# Designing a nanobody against bacterial 3-oxoacyl-[acyl-carrier protein] reductase

The surface this nanobody covers on its target, a bacterial 3-oxoacyl-[acyl-carrier protein] reductase, combines helices bearing aromatic and aliphatic side chains with loops offering backbone groups and charges.

Target sequence: MDLNLKDKVVLITGSTGGIGAAVSKAFAKEGSKLALFAFKQEELDEFIPTLGLDDSQVRGYVADVTNEEQMKEQVEKVVSDFGGIDVVVPNAGINGDFAETKDADIENWKKTFEVNVYGVLFTMKYTIPHLLKKGKGSIVTLASEGAYVGSAGMGHYCASKHAVAGLVKSAAHELGSKGIHCNYIAPSAVDTDMMRRIEKNTFGDSKTPEEAERFFADATLDKRYAKPEEVAAAVVYLASDVASHIMGWGIRIDGGKHIQ

Starting nanobody: QVQLQESGGGLVQAGGSLRLSCAASGTIKGVFAKGWYRQAPGKEREFVAAILWDGRIAYADSVKGRFTISRDNAKNTVYLQMNSLKPEDTAVYYCAVITGSFNEGPFETYWGQGTQVTVSS

Predicted complex (target, then binder):
């Protein structure tokens, strides 16, 4: 299947690590042009060369997604550099610190919402006008299983991801008649360097990586994390015109964990 | 600043039982897991049991079915009920609290001072 993404300009936040790196690579394989956002220049300097692309195909942009003026400025720079935007992938996010609701730390909640909710909002706010100017485009937002379930100790995170799902649905209602489709991805645990650190800090050397994965993925039907590439494939599909009748929806990539 | 204090160790005959307690003092943010580890003479520290933030529990194979971890969040206390003790369970048992954020920085592990468990035959 040809998704017709060659030369489409794809803007990705949180682009250099974990799921974001896999998404960036997947669009590169489709022949897309990449506007890669990251918090620090050194992340871009380390990641971009691994793509094997020249400056006409990829450029890096340093921005804090919680800084509205930086996001506005850097999006305008993307348009200047590439002539427009076709696909937007708001992926930057944080988990915050675990605490039960009665022990909620207000600063942890504020920080989590600033990144996970306002960061997505600012990314959408400043890219949507450019999608509208073309009359065609896609927004594919990285949410989480936390957008449709709760988890003990994760109130701040799950609330923020439910808010993202709500935001995506509202934007879909505004944009769907204007040639722009908006959706989100809702993965569970994904096989990333972050999960390796979690495994090591929990079990040290007492469990092999395989044993630790089975423990954390025990609620899935196939007893494993999703691969970053599996998540990225869903993003690329939803970004394409073949998915243009899918609007305001969230694809669950959870290994059957939440089918009830 | 977190301080962990274990109690409940001691000498017991094989087949006996002990209950370890670990009380935490100070403010603890971002607790990912609470657990028990042990170190026998001449060996490396090994995992025994843990409770994760979402309530999931893991045991080392060598203690599964004999040991039970539990917690009392109101008291900031974690417990290890050790039944059917064997001489091989002889070790210093350490309480640990693992904190941190998935998105930034290393996880921090806070260790207790340890409590000796000796199982005689």
């Amino acid at each position: 299947m040809d998704l017709n993404l060659k030369d489409k300009v794809v803007l990705i936040t949180g682009s250099t690590g974990g799921i974001g790196a896999a998404v960036s690579k997947a669009f590169a394989k489709e022949g897309s042009k990449l506007a890669l956002f990251a918090f620090k220049q050194e992340e871009l300097d380390e990641f971009i060369p691994t793509l094997g692309l020249d400056d006409s195909q990829v450029r890096g942009y340093v921005a804090d997604v919680t800084n509205e003026e930086q996001m506005k400025e850097q999006v305008e720079k993307v348009v200047s550099d590439f002539g427009g935007i076709d696909v937007v992938v708001p992926n930057a996010g944080i988990n915050g610190d675990f605490a039960e609701t009665k022990d909620a730390d207000i600063e942890n909640w504020k920080k989590t919402f600033e990144v996970n909710v306002y960061g997505v909002l600012f990314t959408m706010k400043y890219t949507i006008p450019h999608l509208l100017k073309k009359g065609k485009g896609s927004i594919v937002t990285l949410a989480s299983e936390g957008a449709y379930v709760g988890s003990a100790g994760m109130g701040h995170y799950c609330a923020s991801k439910h808010a993202v799902a709500g935001l995506v649905k509202s934007a879909a209602h505004e944009l769907g008649s204007k040639g722009i489709h908006c959706n989100y991805i809702a993965p569970s645990a994904v096989d990333t360097d972050m999960m390796r650190r979690i495994e090591k800090n929990t079990f040290g050397d007492s469990k092999t990586p395989e044993e630790a994965e089975r423990f954390f993925a025990d609620a899935t039907l196939d007893k494993r994390y999703a691969k970053p590439e599996e998540v990225a494939a869903a993003v690329v599909y939803l970004a394409s015109d073949v998915a243009s009748h899918i609007m305001g929806w969230g694809i669950r990539i959870d290994g059957g964990k939440h089918i009830q | 600043q977190v301080q962990l204090q274990e109690s409940g160790g001691g000498l017991v005959q094989a087949g006996g039982s002990l209950r370890l307690s670990c009380a935490a003092s100070g403010t603890i943010k971002g607790v990912f897991a609470k657990g028990w580890y042990r170190q026998a003479p001449g060996k490396e520290r090994e995992f025994v049991a843990a409770i994760l933030w979402d309530g999931r529990i893991a045991y080392a194979d060598s203690v599964k079915g004999r040991f039970t971890i539990s917690r009392d969040n109101a008291k900031n206390t974690v417990y290890l009920q050790m039944n059917s003790l064997k001489p091989e369970d002889t070790a210093v048992y350490y309480c640990a609290v693992i904190t941190g954020s998935f998105n930034e920085g290393p996880f921090e592990t806070y260790w207790g001072q340890g409590t000796q468990v000796t199982v005689s035959s």

Numbering runs sequentially along each chain, not by an antibody scheme. Initially, binder Phe32 in CDR1 lies against target Phe98, Ile198 and Phe216. Binder Leu52 in CDR2 meets target Phe215 and Phe216, while binder Phe102 and Asn103 in CDR3 reach the loop around target Asn95. Every structure and effect on binding here is computed, not measured. Each trial mutates the best design so far and is compared with it.

1. Does Asp54Asn/Gly105Asp damage binding to the target? Result: It doesn't; predicted binding improves, and both mutations are carried forward. Where glycine made no lasting contact, binder Asp105 rests on target Met194 and forms a salt bridge with Arg197. Binder residue 54 still only grazes target Ser151 and Ala152, but nearby binder Arg56 gains a salt bridge to target Asp218. The new charge pairs may outweigh one lost between binder Glu104 and target Lys111.

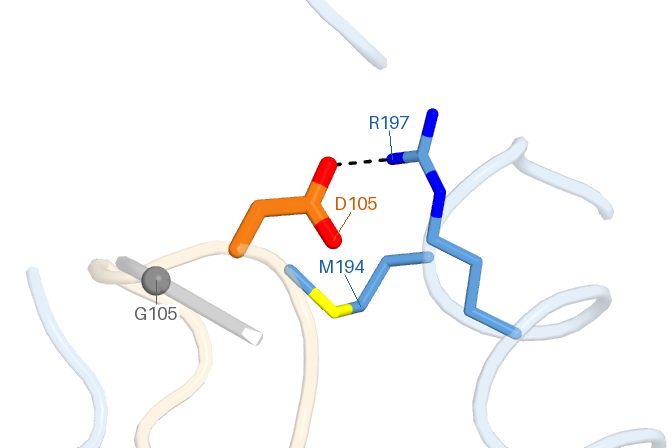
Gly105Asp is shown near target Met194 and Arg197, with the old residue gray, the new one orange and target residues blue. Each close-up shows one of several predicted models, with close polar atoms joined by dashes; only those that persist from model to model count as bonds in the text.

2. Does Val31Leu/Gly100Glu leave affinity intact? Result: No, predicted affinity drops, and the pair is discarded. Binder residue 31 skims target Phe98 either way, while binder Glu100 brings a negative charge toward target Asp97. The nanobody shifts and loses its salt bridge to target Arg197, perhaps through repulsion or added bulk.

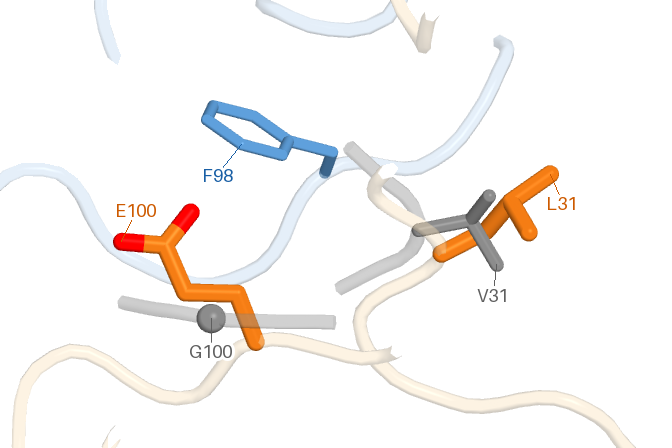
Val31Leu and Gly100Glu are shown with target Phe98.

3. How does Gly30Thr/Ser101Thr/Asp105Asn affect binding strength? Result: Predicted strength decreases, so none is kept. Binder Thr30 adds a hydrogen bond to target Asp97, and binder Thr101 stays peripheral. Neutral Asn105, however, loses hold of target Met194 and Arg197, and binder Phe32 leaves target Phe98. These losses plausibly outweigh the gain.

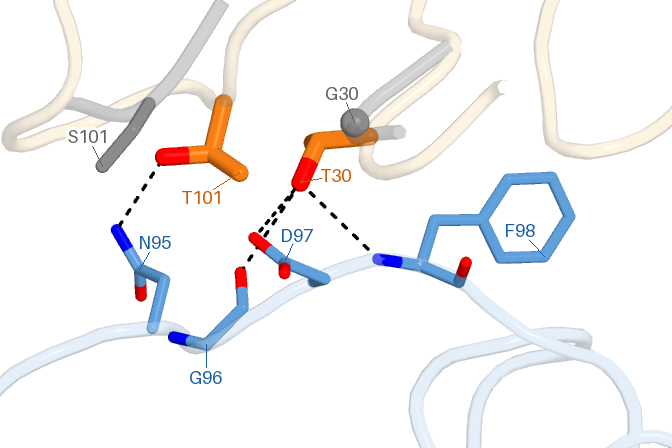
Gly30Thr and Ser101Thr appear beside target Asn95 through Phe98, with the old binder overlaid on the new pose.

4. Is Gly30Val/Phe32Gln/Tyr59Asp harmful to binding? Result: It is; predicted binding suffers greatly, and the set is dropped. The variant cannot be placed reliably, so only the old contacts offer clues. Polar glutamine probably replaces binder Phe32 poorly among the target's hydrophobic side chains, though the other mutations may contribute.

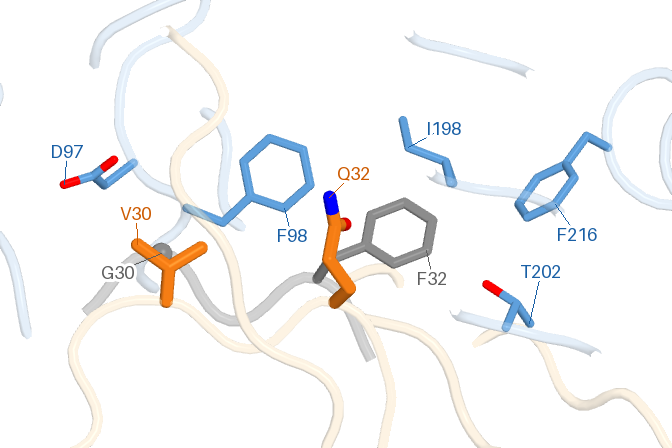
Gly30Val and Phe32Gln are shown with target Phe98, Ile198 and Phe216.

5. Does affinity survive Gly30Ser/Phe102Ser? Result: Yes, predicted affinity is about the same, and the best design so far stands. Binder residue 102 gives up its packing against target Asn95, Phe98, Met194 and Ile198. Binder Ser30 hydrogen-bonds to target Asp97, and binder Asn103 to the backbone of target Gly93, which may compensate.

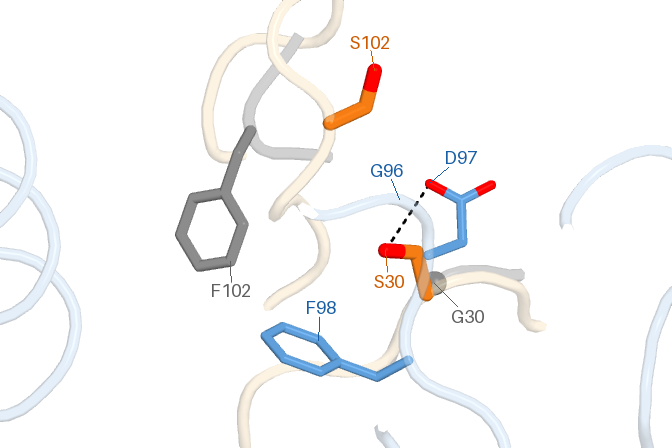
Gly30Ser and Phe102Ser appear near target Gly96, Asp97 and Phe98, with the old binder overlaid on the new pose.

6. What does Leu52Ser/Asp105Asn do to binding strength? Result: Predicted strength falls sharply, and neither is retained. No dependable complex emerges. Serine is probably too small and polar to replace leucine against target Phe215 and Phe216, and asparagine cannot form the salt bridge to target Arg197.

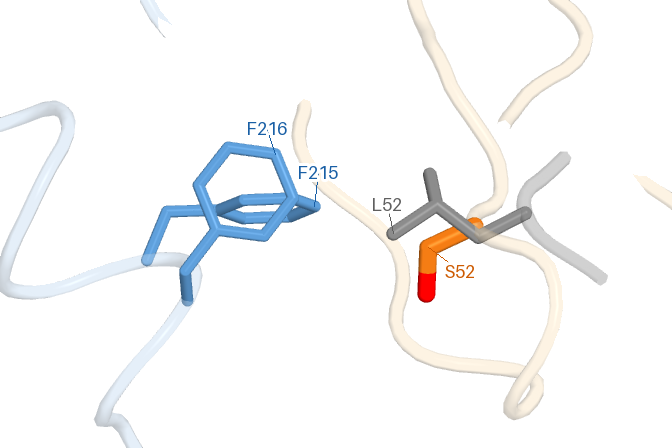
Leu52Ser is shown with target Phe215 and Phe216.

7. Does Gly30Ser/Val31Ile/Phe32Asp damage binding? Result: It does; predicted binding suffers severely, and the set is rejected. The nanobody's placement is uncertain, as in trial 4, which also removes binder Phe32. A carboxylate would probably be costly to bury where that ring met target Phe98, Ile198 and Phe216.

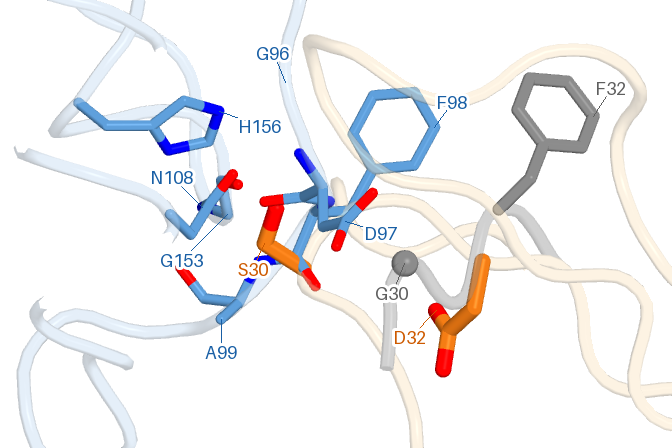
Gly30Ser and Phe32Asp are overlaid on the earlier design's pose, near target Asp97, Phe98 and Gly153.

8. Does Gly30Ser/Trp53Tyr/Ile57Leu leave affinity unchanged? Result: No, predicted affinity increases, and all three are carried forward. Binder Ser30 keeps a hydrogen bond to the target Phe98 backbone and adds contact with Asp97. Binder Tyr53 covers target Phe98 and Met154 as tryptophan did, while binder Leu57 only brushes target Phe215. A small polar residue and a slimmer aromatic may suit these loops, but their effects cannot be separated.

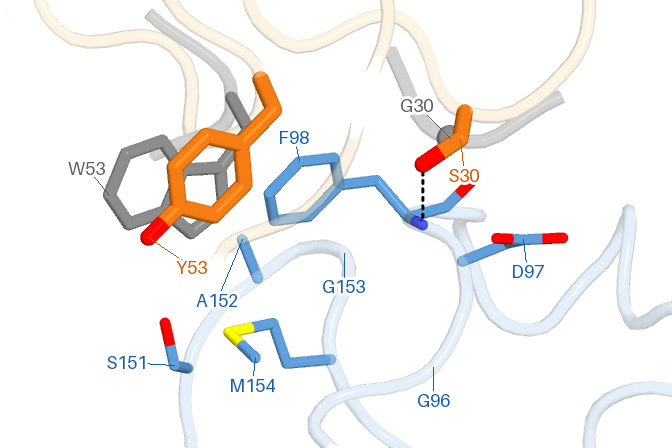
Gly30Ser and Trp53Tyr are shown with target Asp97, Phe98, Ala152 and Met154.

9. What is the impact of Asn54Arg/Asn103Tyr? Result: Predicted binding strength decreases steeply, and both are discarded. Binder Asn54 had settled against target Ala152, and binder Asn103 hydrogen-bonded to the backbone of target Asn95 and Gly96. The larger replacements may not fit, though there is no trustworthy structure to confirm it.

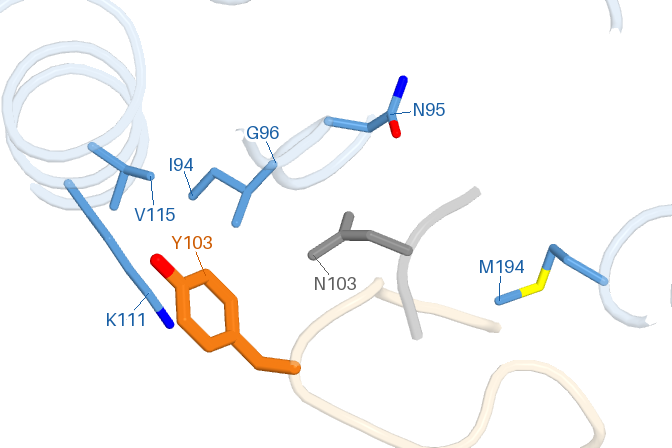
Asn103Tyr is overlaid on the earlier design's pose, near target Ile94, Asn95 and Gly96.

10. Does Val31Leu/Phe102Met/Asp105Tyr hurt binding? Result: It doesn't; predicted binding is stable, but the set is not adopted. Binder Met102 keeps much of phenylalanine's packing, and Leu31 remains marginal. Binder Tyr105 trades the salt bridge with target Arg197 for a hydrogen bond to target Asp97, suggesting that the bridge is replaceable.

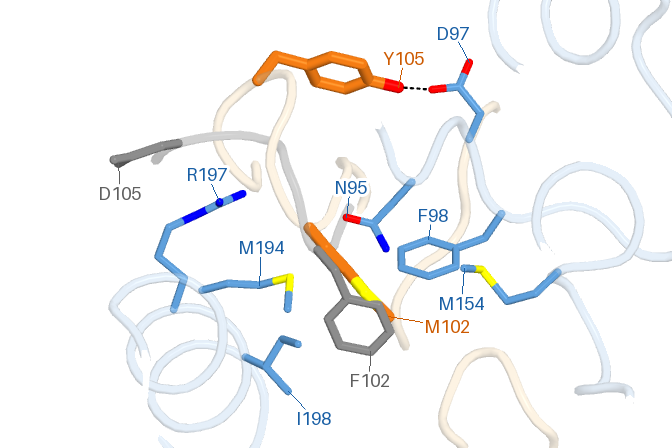
Phe102Met and Asp105Tyr are shown with target Asp97, Phe98, Met194 and Arg197.

11. Is affinity intact after Val31Leu/Ile98Thr/Gly100Pro? Result: No, predicted affinity drops sharply, and none is kept. Binder Thr98 loses isoleucine's contact with target Asn201. Binder Pro100 gains packing against target Phe98 but may restrict CDR3. As in trial 2, losing flexible Gly100 could matter.

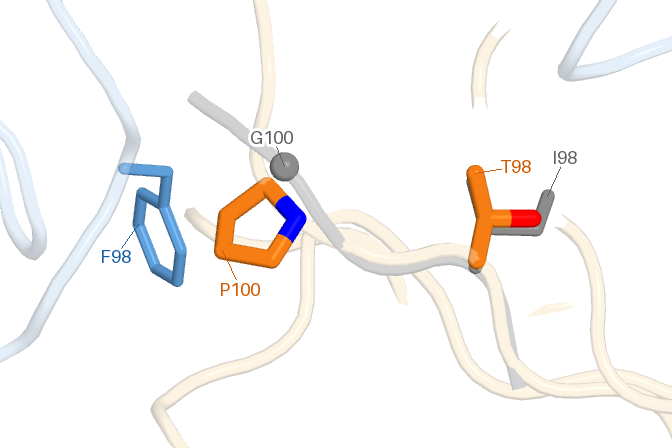
Ile98Thr and Gly100Pro appear with target Phe98, with the old binder overlaid on the new pose.

12. How does Ser30Thr/Asn54Asp change binding strength? Result: Predicted strength decreases greatly, and the pair is dropped. No reliable binding arrangement is found. Branched threonine might crowd target Asp97 and Phe98, and aspartate puts a charge by target Ala152. Both occur in earlier modelled complexes, however, so the contacts don't explain so large a loss.

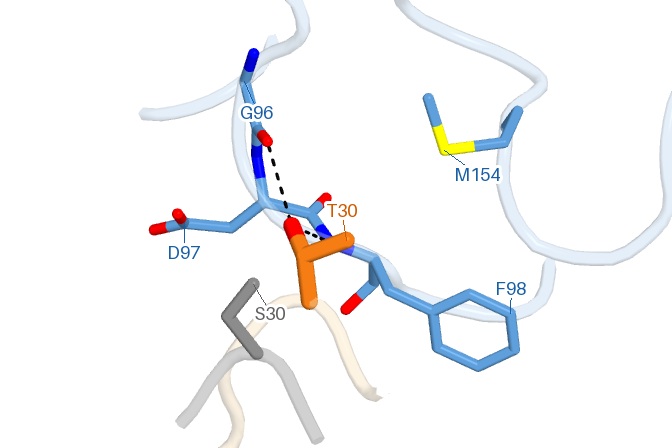
Ser30Thr is shown with target Gly96, Asp97, Phe98 and Met154.

13. Does Ile98Val/Asn103Asp damage binding? Result: It doesn't; predicted binding improves, and both are carried forward. Binder Val98 preserves contact with target Asn201. Binder Asp103 keeps the hydrogen bonds to the backbone of target Asn95 and Gly96 and adds one to the Asn95 side chain, plausibly because a carboxylate is a strong acceptor. Binder Phe32 also exchanges target Phe216 for Asn201 and Thr202, so the gain may have several sources.

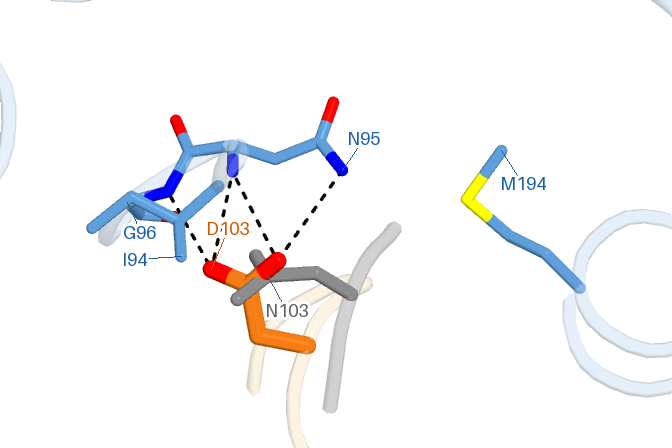
Asn103Asp is shown with target Ile94, Asn95, Gly96 and Met194.

14. Does Arg56Lys/Phe102Ser preserve affinity? Result: No, predicted affinity drops, and neither is retained. Binder Lys56 still holds target Phe215 but lacks arginine's salt bridge to target Asp218. Binder Ser102 touches target Met194 and Ile198 but loses Phe98. Since trial 5 tolerates that serine, the lost bridge is a reasonable suspect, although the surrounding sequence differs.

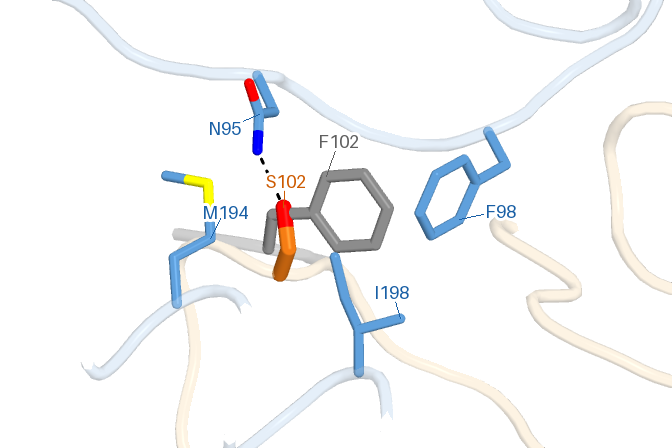
Phe102Ser is shown with target Asn95, Phe98, Met194 and Ile198.

15. What effect does Ala33Asn/Ser101Asp have? Result: Predicted binding strength decreases, and the pair is discarded. Binder Asn33 gains a hydrogen bond to the target Asn201 backbone. Binder Asp101 presses against target Gly96 and Phe98, which serine only grazed, but sits close to target Asp97. Repulsion between the carboxylates may outweigh the added contacts.

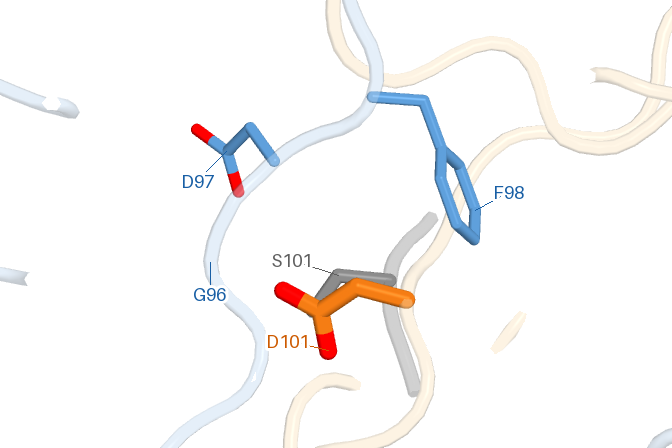
Ser101Asp is shown with target Gly96, Asp97 and Phe98.

The best design overall comes from trial 13 and carries Gly30Ser/Trp53Tyr/Asp54Asn/Ile57Leu/Ile98Val/Asn103Asp/Gly105Asp. It is predicted to bind far better than the start, with a confidently modelled interface.

Final nanobody: QVQLQESGGGLVQAGGSLRLSCAASGTIKSVFAKGWYRQAPGKEREFVAAILYNGRLAYADSVKGRFTISRDNAKNTVYLQMNSLKPEDTAVYYCAVVTGSFDEDPFETYWGQGTQVTVSS

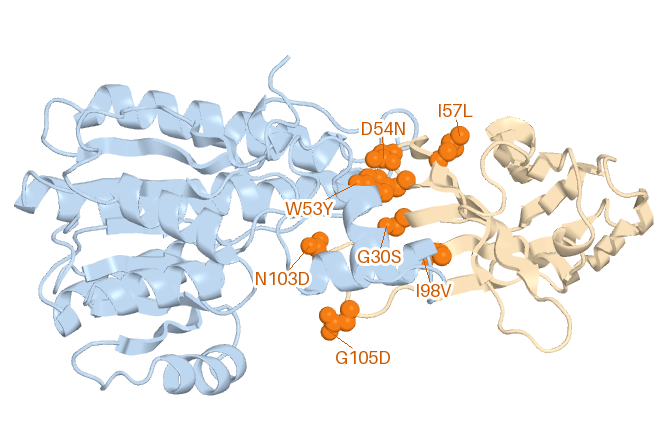
The final complex shows the target in pale blue and the binder in pale orange, with mutated side chains as orange spheres.

Against this target, the predictions favor a hydrophobic center: binder Phe32 and Tyr53 around target Phe98, and binder Leu52 against target Phe215 and Phe216. Binder framework residues Tyr37 and Phe47 add untested contacts around target Thr202. Binder position 98 appears to suit an aliphatic side chain, while 102 is more forgiving.

Around this center, they favor binder Ser30 beside target Asp97, binder Asn54 beside target Ala152, and binder Asp103 against target Asn95 and Gly96. Binder Arg56 and Asp105 pair with target Asp218 and Arg197, respectively.

They disfavor polar replacements at binder positions 32, 52 and 98, branching at 30, bulk at 54 and 103, loss of Gly100, and additional acids near target Asp97. Because every trial combines mutations, each of these preferences remains an inference.